# Mutating a nanobody against an HTH IS408-type domain

The target was an HTH IS408-type domain-containing protein from Eubacteriales.

Target sequence: MVNYREILRLNSLNYTQRQIAASVHSSRNTIREVLEVAAKAGIEWPLDEAATNEVLLATFYPGWNCQ

Starting nanobody, numbered sequentially along the chain: DVQLVESGGGLVQAGGSLRVSCAASGRTSILVGMGWFRQAPGKEREFVAAINLFTGNTYYADSVKGRFTISRDSAKNTVYLQMNSLKPEDTAVYYCAAARKFPKDLVRRLSLYDYWGQGTQVTVSS

A model of the two together, with the target as the first chain:
Amino acid sequence: MVNYREILRLNSLNYTQRQIAASVHSSRNTIREVLEVAAKAGIEWPLDEAATNEVLLATFYPGWNCQ
Amino acid sequence: DVQLVESGGGLVQAGGSLRVSCAASGRTSILVGMGWFRQAPGKEREFVAAINLFTGNTYYADSVKGRFTISRDSAKNTVYLQMNSLKPEDTAVYYCAAARKFPKDLVRRLSLYDYWGQGTQVTVSS
Repeated sequence: MVNYREILRLNSLNYTQRQIAASVHSSRNTIREVLEVAAKAGIEWPLDEAATNEVLLATFYPGWNCQ
Repeated sequence: DVQLVESGGGLVQAGGSLRVSCAASGRTSILVGMGWFRQAPGKEREFVAAINLFTGNTYYADSVKGRFTISRDSAKNTVYLQMNSLKPEDTAVYYCAAARKFPKDLVRRLSLYDYWGQGTQVTVSS
């Protein structure tokens, strides 16, 4: 599972998307997409501890197969 | 796909307190913010309070700051509005609302909220 919390945390510390991608072992395109989706949703660091990676996944990508 | 149900409204004396609740059900994972609006007879629906479900940040109308507190129970998808020091001008139908996107500069706008409850009446007598 993508580490959504860590992506948002590192971005709040002004690491570059390349640095974040290396740290969480995800592609730079994944980091860019996650940061864009989070910003549009109004989700930013710091996060409540109830906002787990599982909760963030469901919020960022609801209804994967709506058919 | 999201249903909001308010409860806890009623009649209260000026200076009293009341807590209203909003329970969200259905596809609640898509919600980022929840809030309360109110509408008195003959007036437009107005913002009261809101909370970002991910950050915990709260927002209040100037008319209720210091008297009302919004909070949530994340385990139950329930938002509360604690109303203290109630005044007759607080008399209104209170509506719960929920939003799929919650940018902080727009949280006071009616158009941001995608889902609405049916409202609960709060009446403050002098």

All structures and binding outcomes here were computed, not measured.

## 1. T55M

Against the target, the T55M form was predicted to perform better than the starting design. In CDR2, T55 had only grazed target E44, P46, L47 and D48, whereas M55 packed on E44. Methionine's longer, flexible chain probably reached the nonpolar stem of that glutamate. This mutant became the reference, the design to beat.

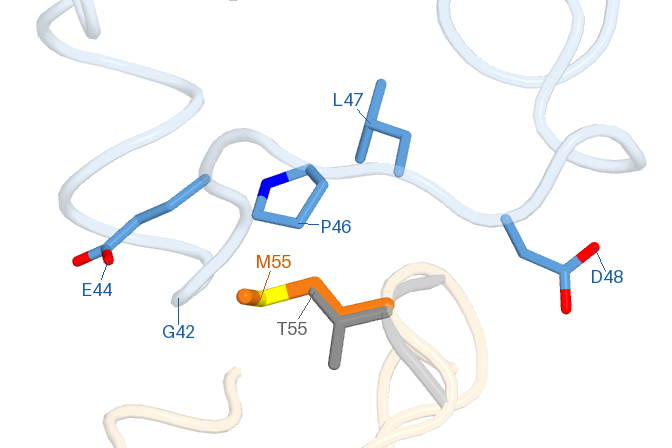
T55M near target E44, P46, L47 and D48, with the old side chain gray, the new one orange and target residues blue. These views use one predicted model apiece and draw its polar contacts as dashes; only those that persist from model to model count as bonds in the text.

## 2. M55W

Versus the reference, the M55W mutant was probably a much weaker binder. M55 had rested on target E44, but tryptophan left no reliable binding pose. Its rigid ring may have been too bulky beside this target loop, so M55 stayed.

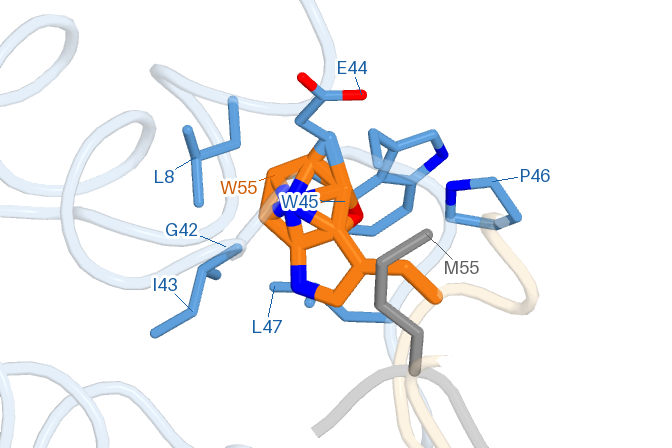
M55W beside the target loop from G42 to L47.

## 3. S29T and F54S

S29T and F54S were made together, and the predicted outcome was a steep decline. In CDR1, S29 had formed a backbone hydrogen bond to target T59. In CDR2, F54 had packed against target I43, A51, V55, L56 and T59 and paired its backbone with that of D48. The mutant had no dependable pose and was dropped. Uncovering that largely hydrophobic patch was the likelier cause, although neither mutation was tested alone.

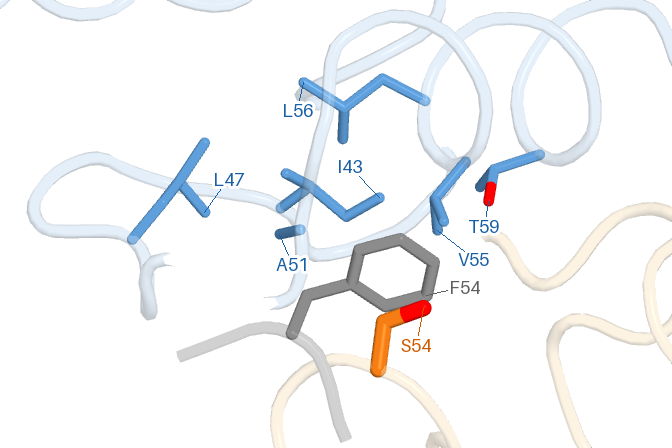
F54S facing target I43, L47, A51, V55, L56 and T59.

## 4. M55T and F102G

Adding M55T and F102G was expected to make binding much weaker. No convincing pose remained to preserve M55's packing on target E44 or the backbone hydrogen bond between F102, in CDR3, and target A41. Since the starting design had docked with T55, suspicion fell on glycine, which may have loosened CDR3. Neither mutation was kept.

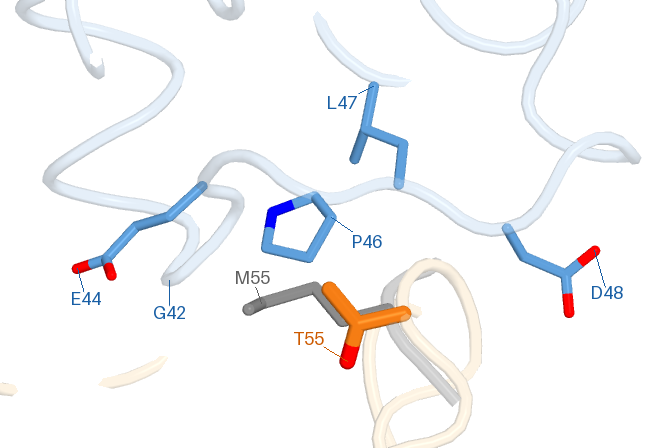
M55T near target E44, P46, L47 and D48, with the mutant laid onto the earlier design's pose.

## 5. S29W and F102Y

The S29W/F102Y mutant behaved in the model as roughly equivalent to the reference. W29 added packing on target A58 and kept the backbone bond to T59, while Y102 kept the backbone bond to A41. Both positions accepted these aromatic rings, but the extra contact brought no net benefit, and the reference stood.

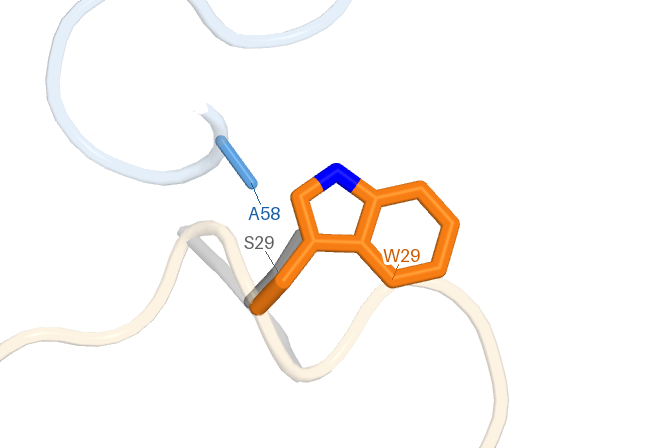
S29W beside target A58.

## 6. P103N

Predicted affinity for P103N was severely compromised. P103, in CDR3, had only brushed target A41 and G42, so its contacts hardly explained why the pose became uncertain. Proline restricts the backbone and may have held the neighboring residue 102 in place against the target. It was retained.

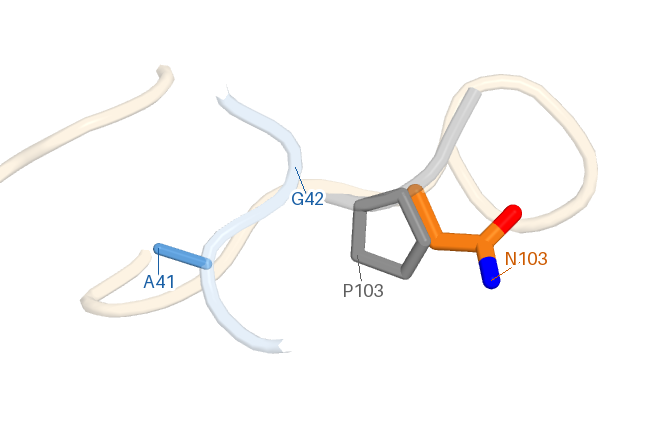
P103N near target A41 and G42, with the mutant laid onto the earlier design's pose.

## 7. F102D

Against the target, the F102D form was predicted to perform far worse than the reference. F102 had bonded to target A41 through its backbone, which aspartate could also do in principle, yet no trustworthy pose emerged. A negative charge may have been unwelcome near the carbonyl oxygens at the end of that target helix. The mutation was discarded.

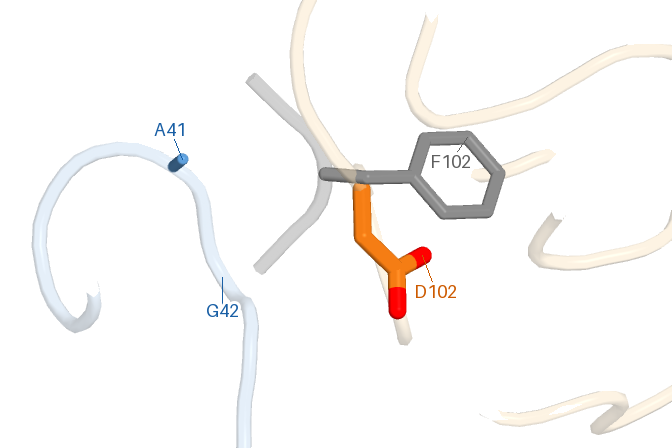
F102D beside target A41 and G42.

## 8. V32N

Versus the reference, V32N was probably a far weaker binder. V32, in CDR1, had packed on target A41 and I43, while the asparagine mutant could not be placed reliably. Burying a polar amide against these nonpolar side chains would probably cost hydrogen bonds to water without replacing them. Valine stayed.

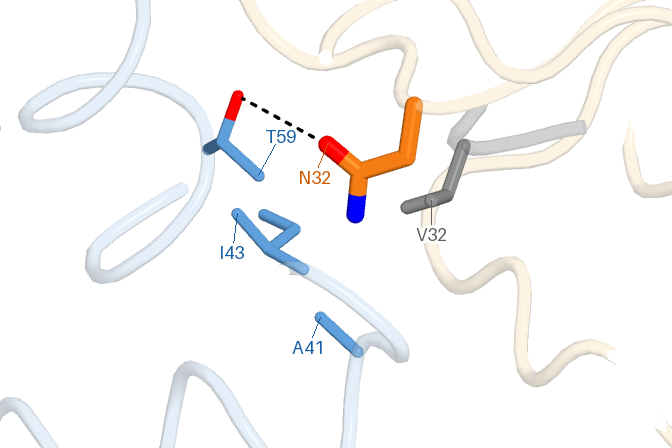
V32N facing target A41, I43 and T59.

## 9. S29M and G56A

With S29M and G56A, the predicted outcome was a large improvement. M29 kept the backbone bond to target T59 and added packing on A58. In CDR2, G56 had made no consistent contact, but A56 packed on target D48. Binder I30 also settled on target P62, as in the starting design. Added nonpolar contact plausibly helped, and alanine may have steadied its loop, but the two contributions could not be separated. This became the reference.

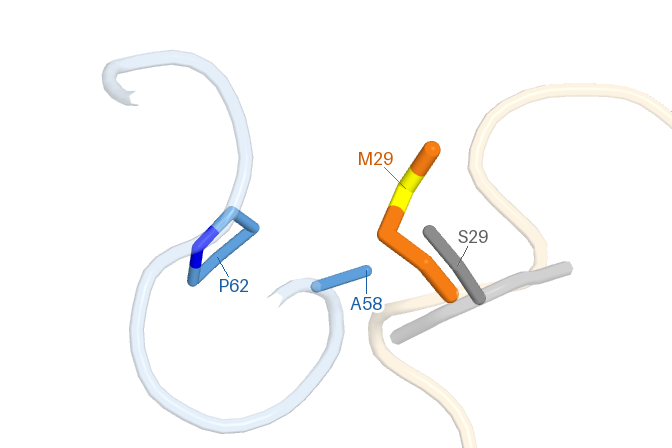
S29M near target A58 and P62.

## 10. F54Y

Adding F54Y was expected to weaken binding sharply. F54 had lain against target I43, A51, V55, L56 and T59, and one extra hydroxyl was enough to leave no credible pose. The patch apparently lacked either the room or a hydrogen-bonding partner for that group. The reference was unchanged.

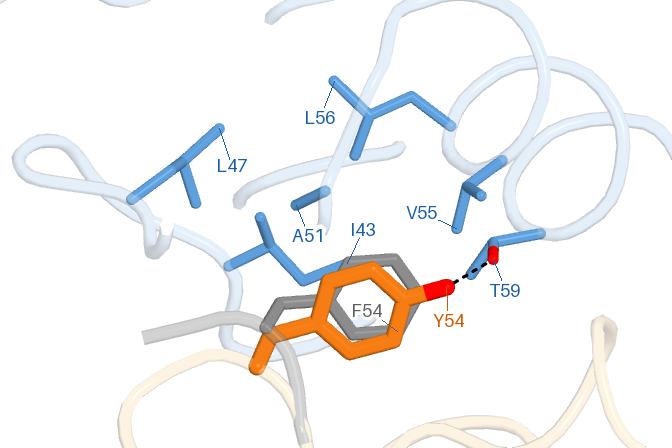
F54Y facing target I43, L47, A51, V55, L56 and T59.

## 11. F54M and F102A

The F54M/F102A mutant behaved in the model as an improved binder. M54 kept the packing on target I43, A51 and V55 and the backbone bond to D48, but gave up L56 and T59. A102 still bonded to the backbone of target A41, so that contact needed no ring.

Elsewhere, binder R27 gained a hydrogen bond to the backbone of target P62, binder M29 reached target V55, and binder M55 reached target I43, while binder V32 lost target A41. Smaller side chains may have let the loops settle differently, though neither mutation could be credited alone. Both were carried into the new reference.

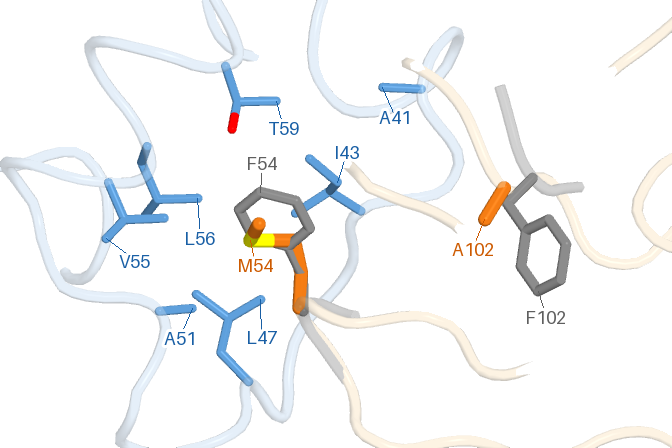
F54M and F102A with target A41, I43, L47, A51, V55, L56 and T59.

## 12. I30V and P103N

Predicted affinity for I30V with P103N was heavily compromised. I30 had packed on target P62, and P103 had lightly touched target K40, A41 and G42. The mutant lacked a reliable pose and was set aside. P103N had already done similar damage alone, so this revealed little about valine at position 30.

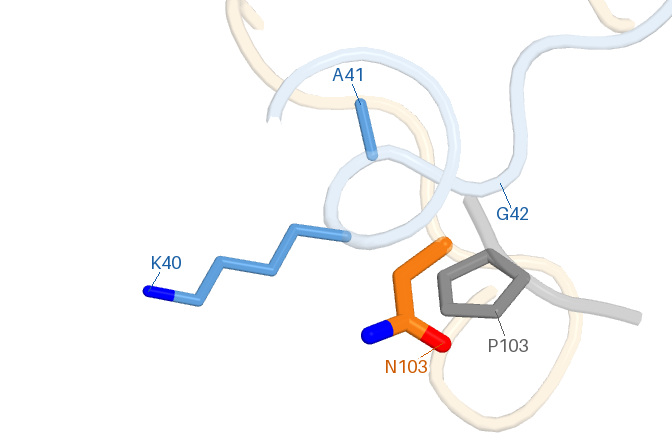
P103N near target K40, A41 and G42.

## 13. A102W and P103G

Against the target, the A102W/P103G form was predicted to perform much worse than the reference. A102 had supplied the backbone bond to target A41, with P103 skimming the surface beside it, but the mutant's placement was uncertain. Tryptophan's bulk could have contributed, although losing proline's rigidity would fit both P103N results. Neither mutation was adopted.

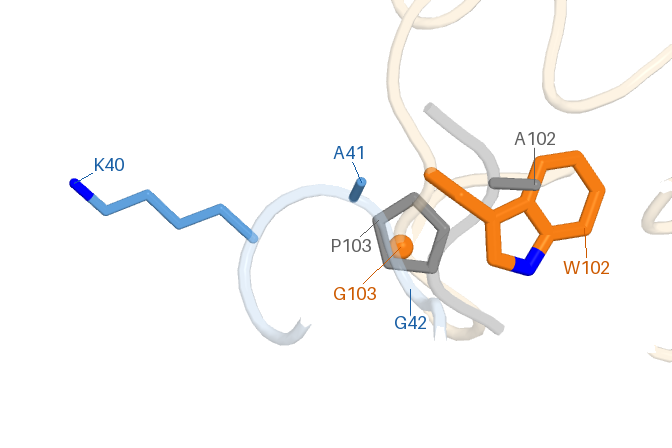
A102W and P103G near target K40, A41 and G42, with the mutant laid onto the earlier design's pose.

## 14. V32F

Versus the reference, V32F was probably a much poorer binder. V32 had by then been packing on target I43 and T59, and phenylalanine gave no dependable pose. Together with V32N, this suggested a site that needed a side chain both small and nonpolar. Valine was kept.

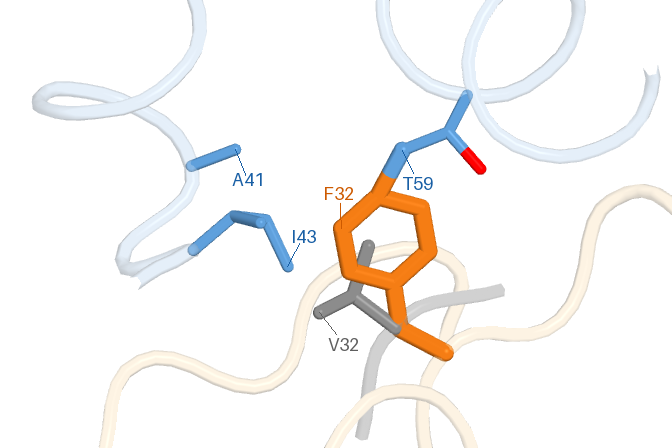
V32F facing target A41, I43 and T59.

## 15. I30T and R100E

I30T and R100E were introduced together, and predicted binding declined steeply. I30 had packed on target P62 and R100, in CDR3, had grazed target A41, but neither replacement held a consistent contact. The pose shifted, and binder R27 lost its bond to P62. Either reduced hydrophobic packing or the charge reversal could have been responsible, and both mutations were dropped.

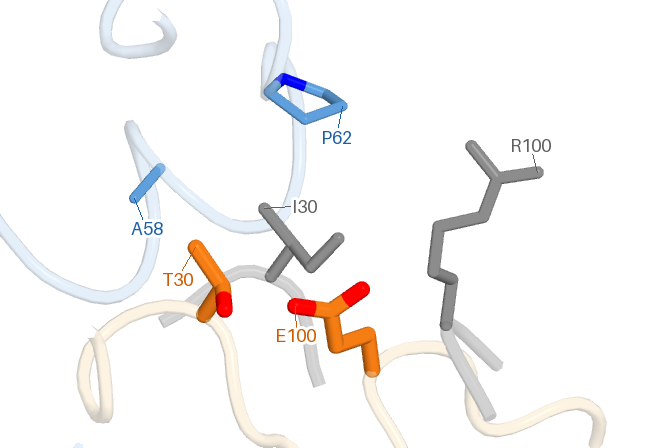
I30T and R100E, with target A58 and P62 drawn.

## 16. M29Y

Adding M29Y was expected to make binding far weaker. M29 had packed on target V55 and A58 and bonded to T59 through its backbone, whereas tyrosine left no convincing pose. Size alone was a poor explanation, since tryptophan had been tolerated here in an earlier background, and the contacts did not resolve the difference. M29 stayed.

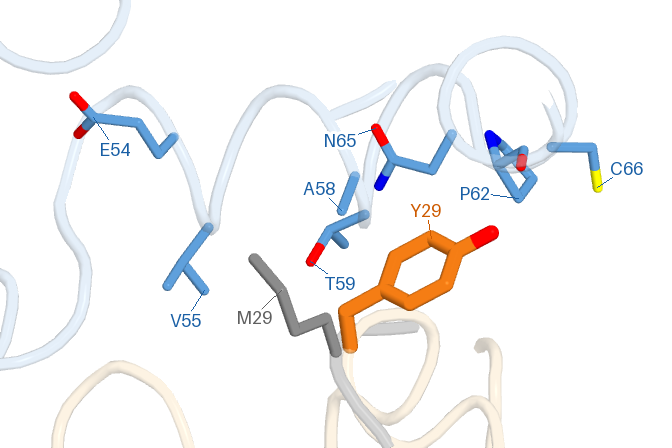
M29Y near target V55, A58, T59 and P62, with the mutant laid onto the earlier design's pose.

## What the predictions favored

The best design was mutant 11, carrying S29M, F54M, T55M, G56A and F102A. It had a confidently modelled interface and was predicted to bind far better than the start.

Final sequence: DVQLVESGGGLVQAGGSLRVSCAASGRTMILVGMGWFRQAPGKEREFVAAINLMMANTYYADSVKGRFTISRDSAKNTVYLQMNSLKPEDTAVYYCAAARKAPKDLVRRLSLYDYWGQGTQVTVSS

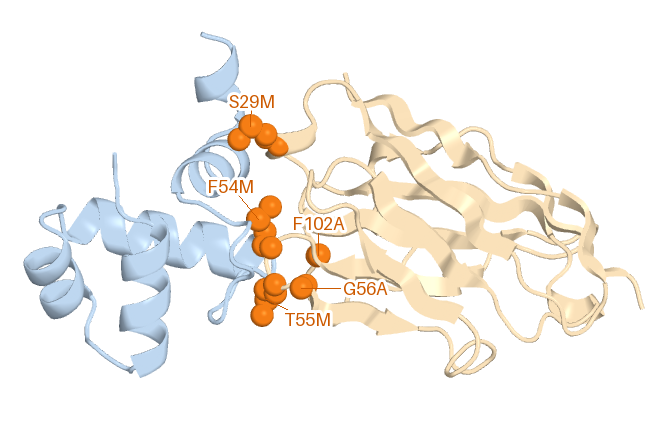
The final complex, with the target pale blue, the binder pale orange and side chains that differ from the start shown as orange spheres.

The predictions favored flexible, nonpolar side chains on the target's hydrophobic surface: binder M54 on target I43, A51 and V55, binder M55 on target I43 and E44, and binder M29 on target V55 and A58. Compact nonpolar residues filled in around them, with binder I30 on target P62, V32 on I43 and T59, and A56 on D48.

Hydrogen bonds involving backbone atoms tied binder R27 to target P62, M29 to T59, N52 to G42, M54 to D48 and A102 to A41. Alanine sufficed at position 102, while proline at 103 appeared important despite its slight contact.

The predictions argued against tyrosine at binder positions 29 and 54, tryptophan at 55, polar or bulky residues at 32, aspartate at 102 and replacing P103. Serine at 54, glycine at 102 and threonine at 30 were also suspect, but were tested only alongside other mutations.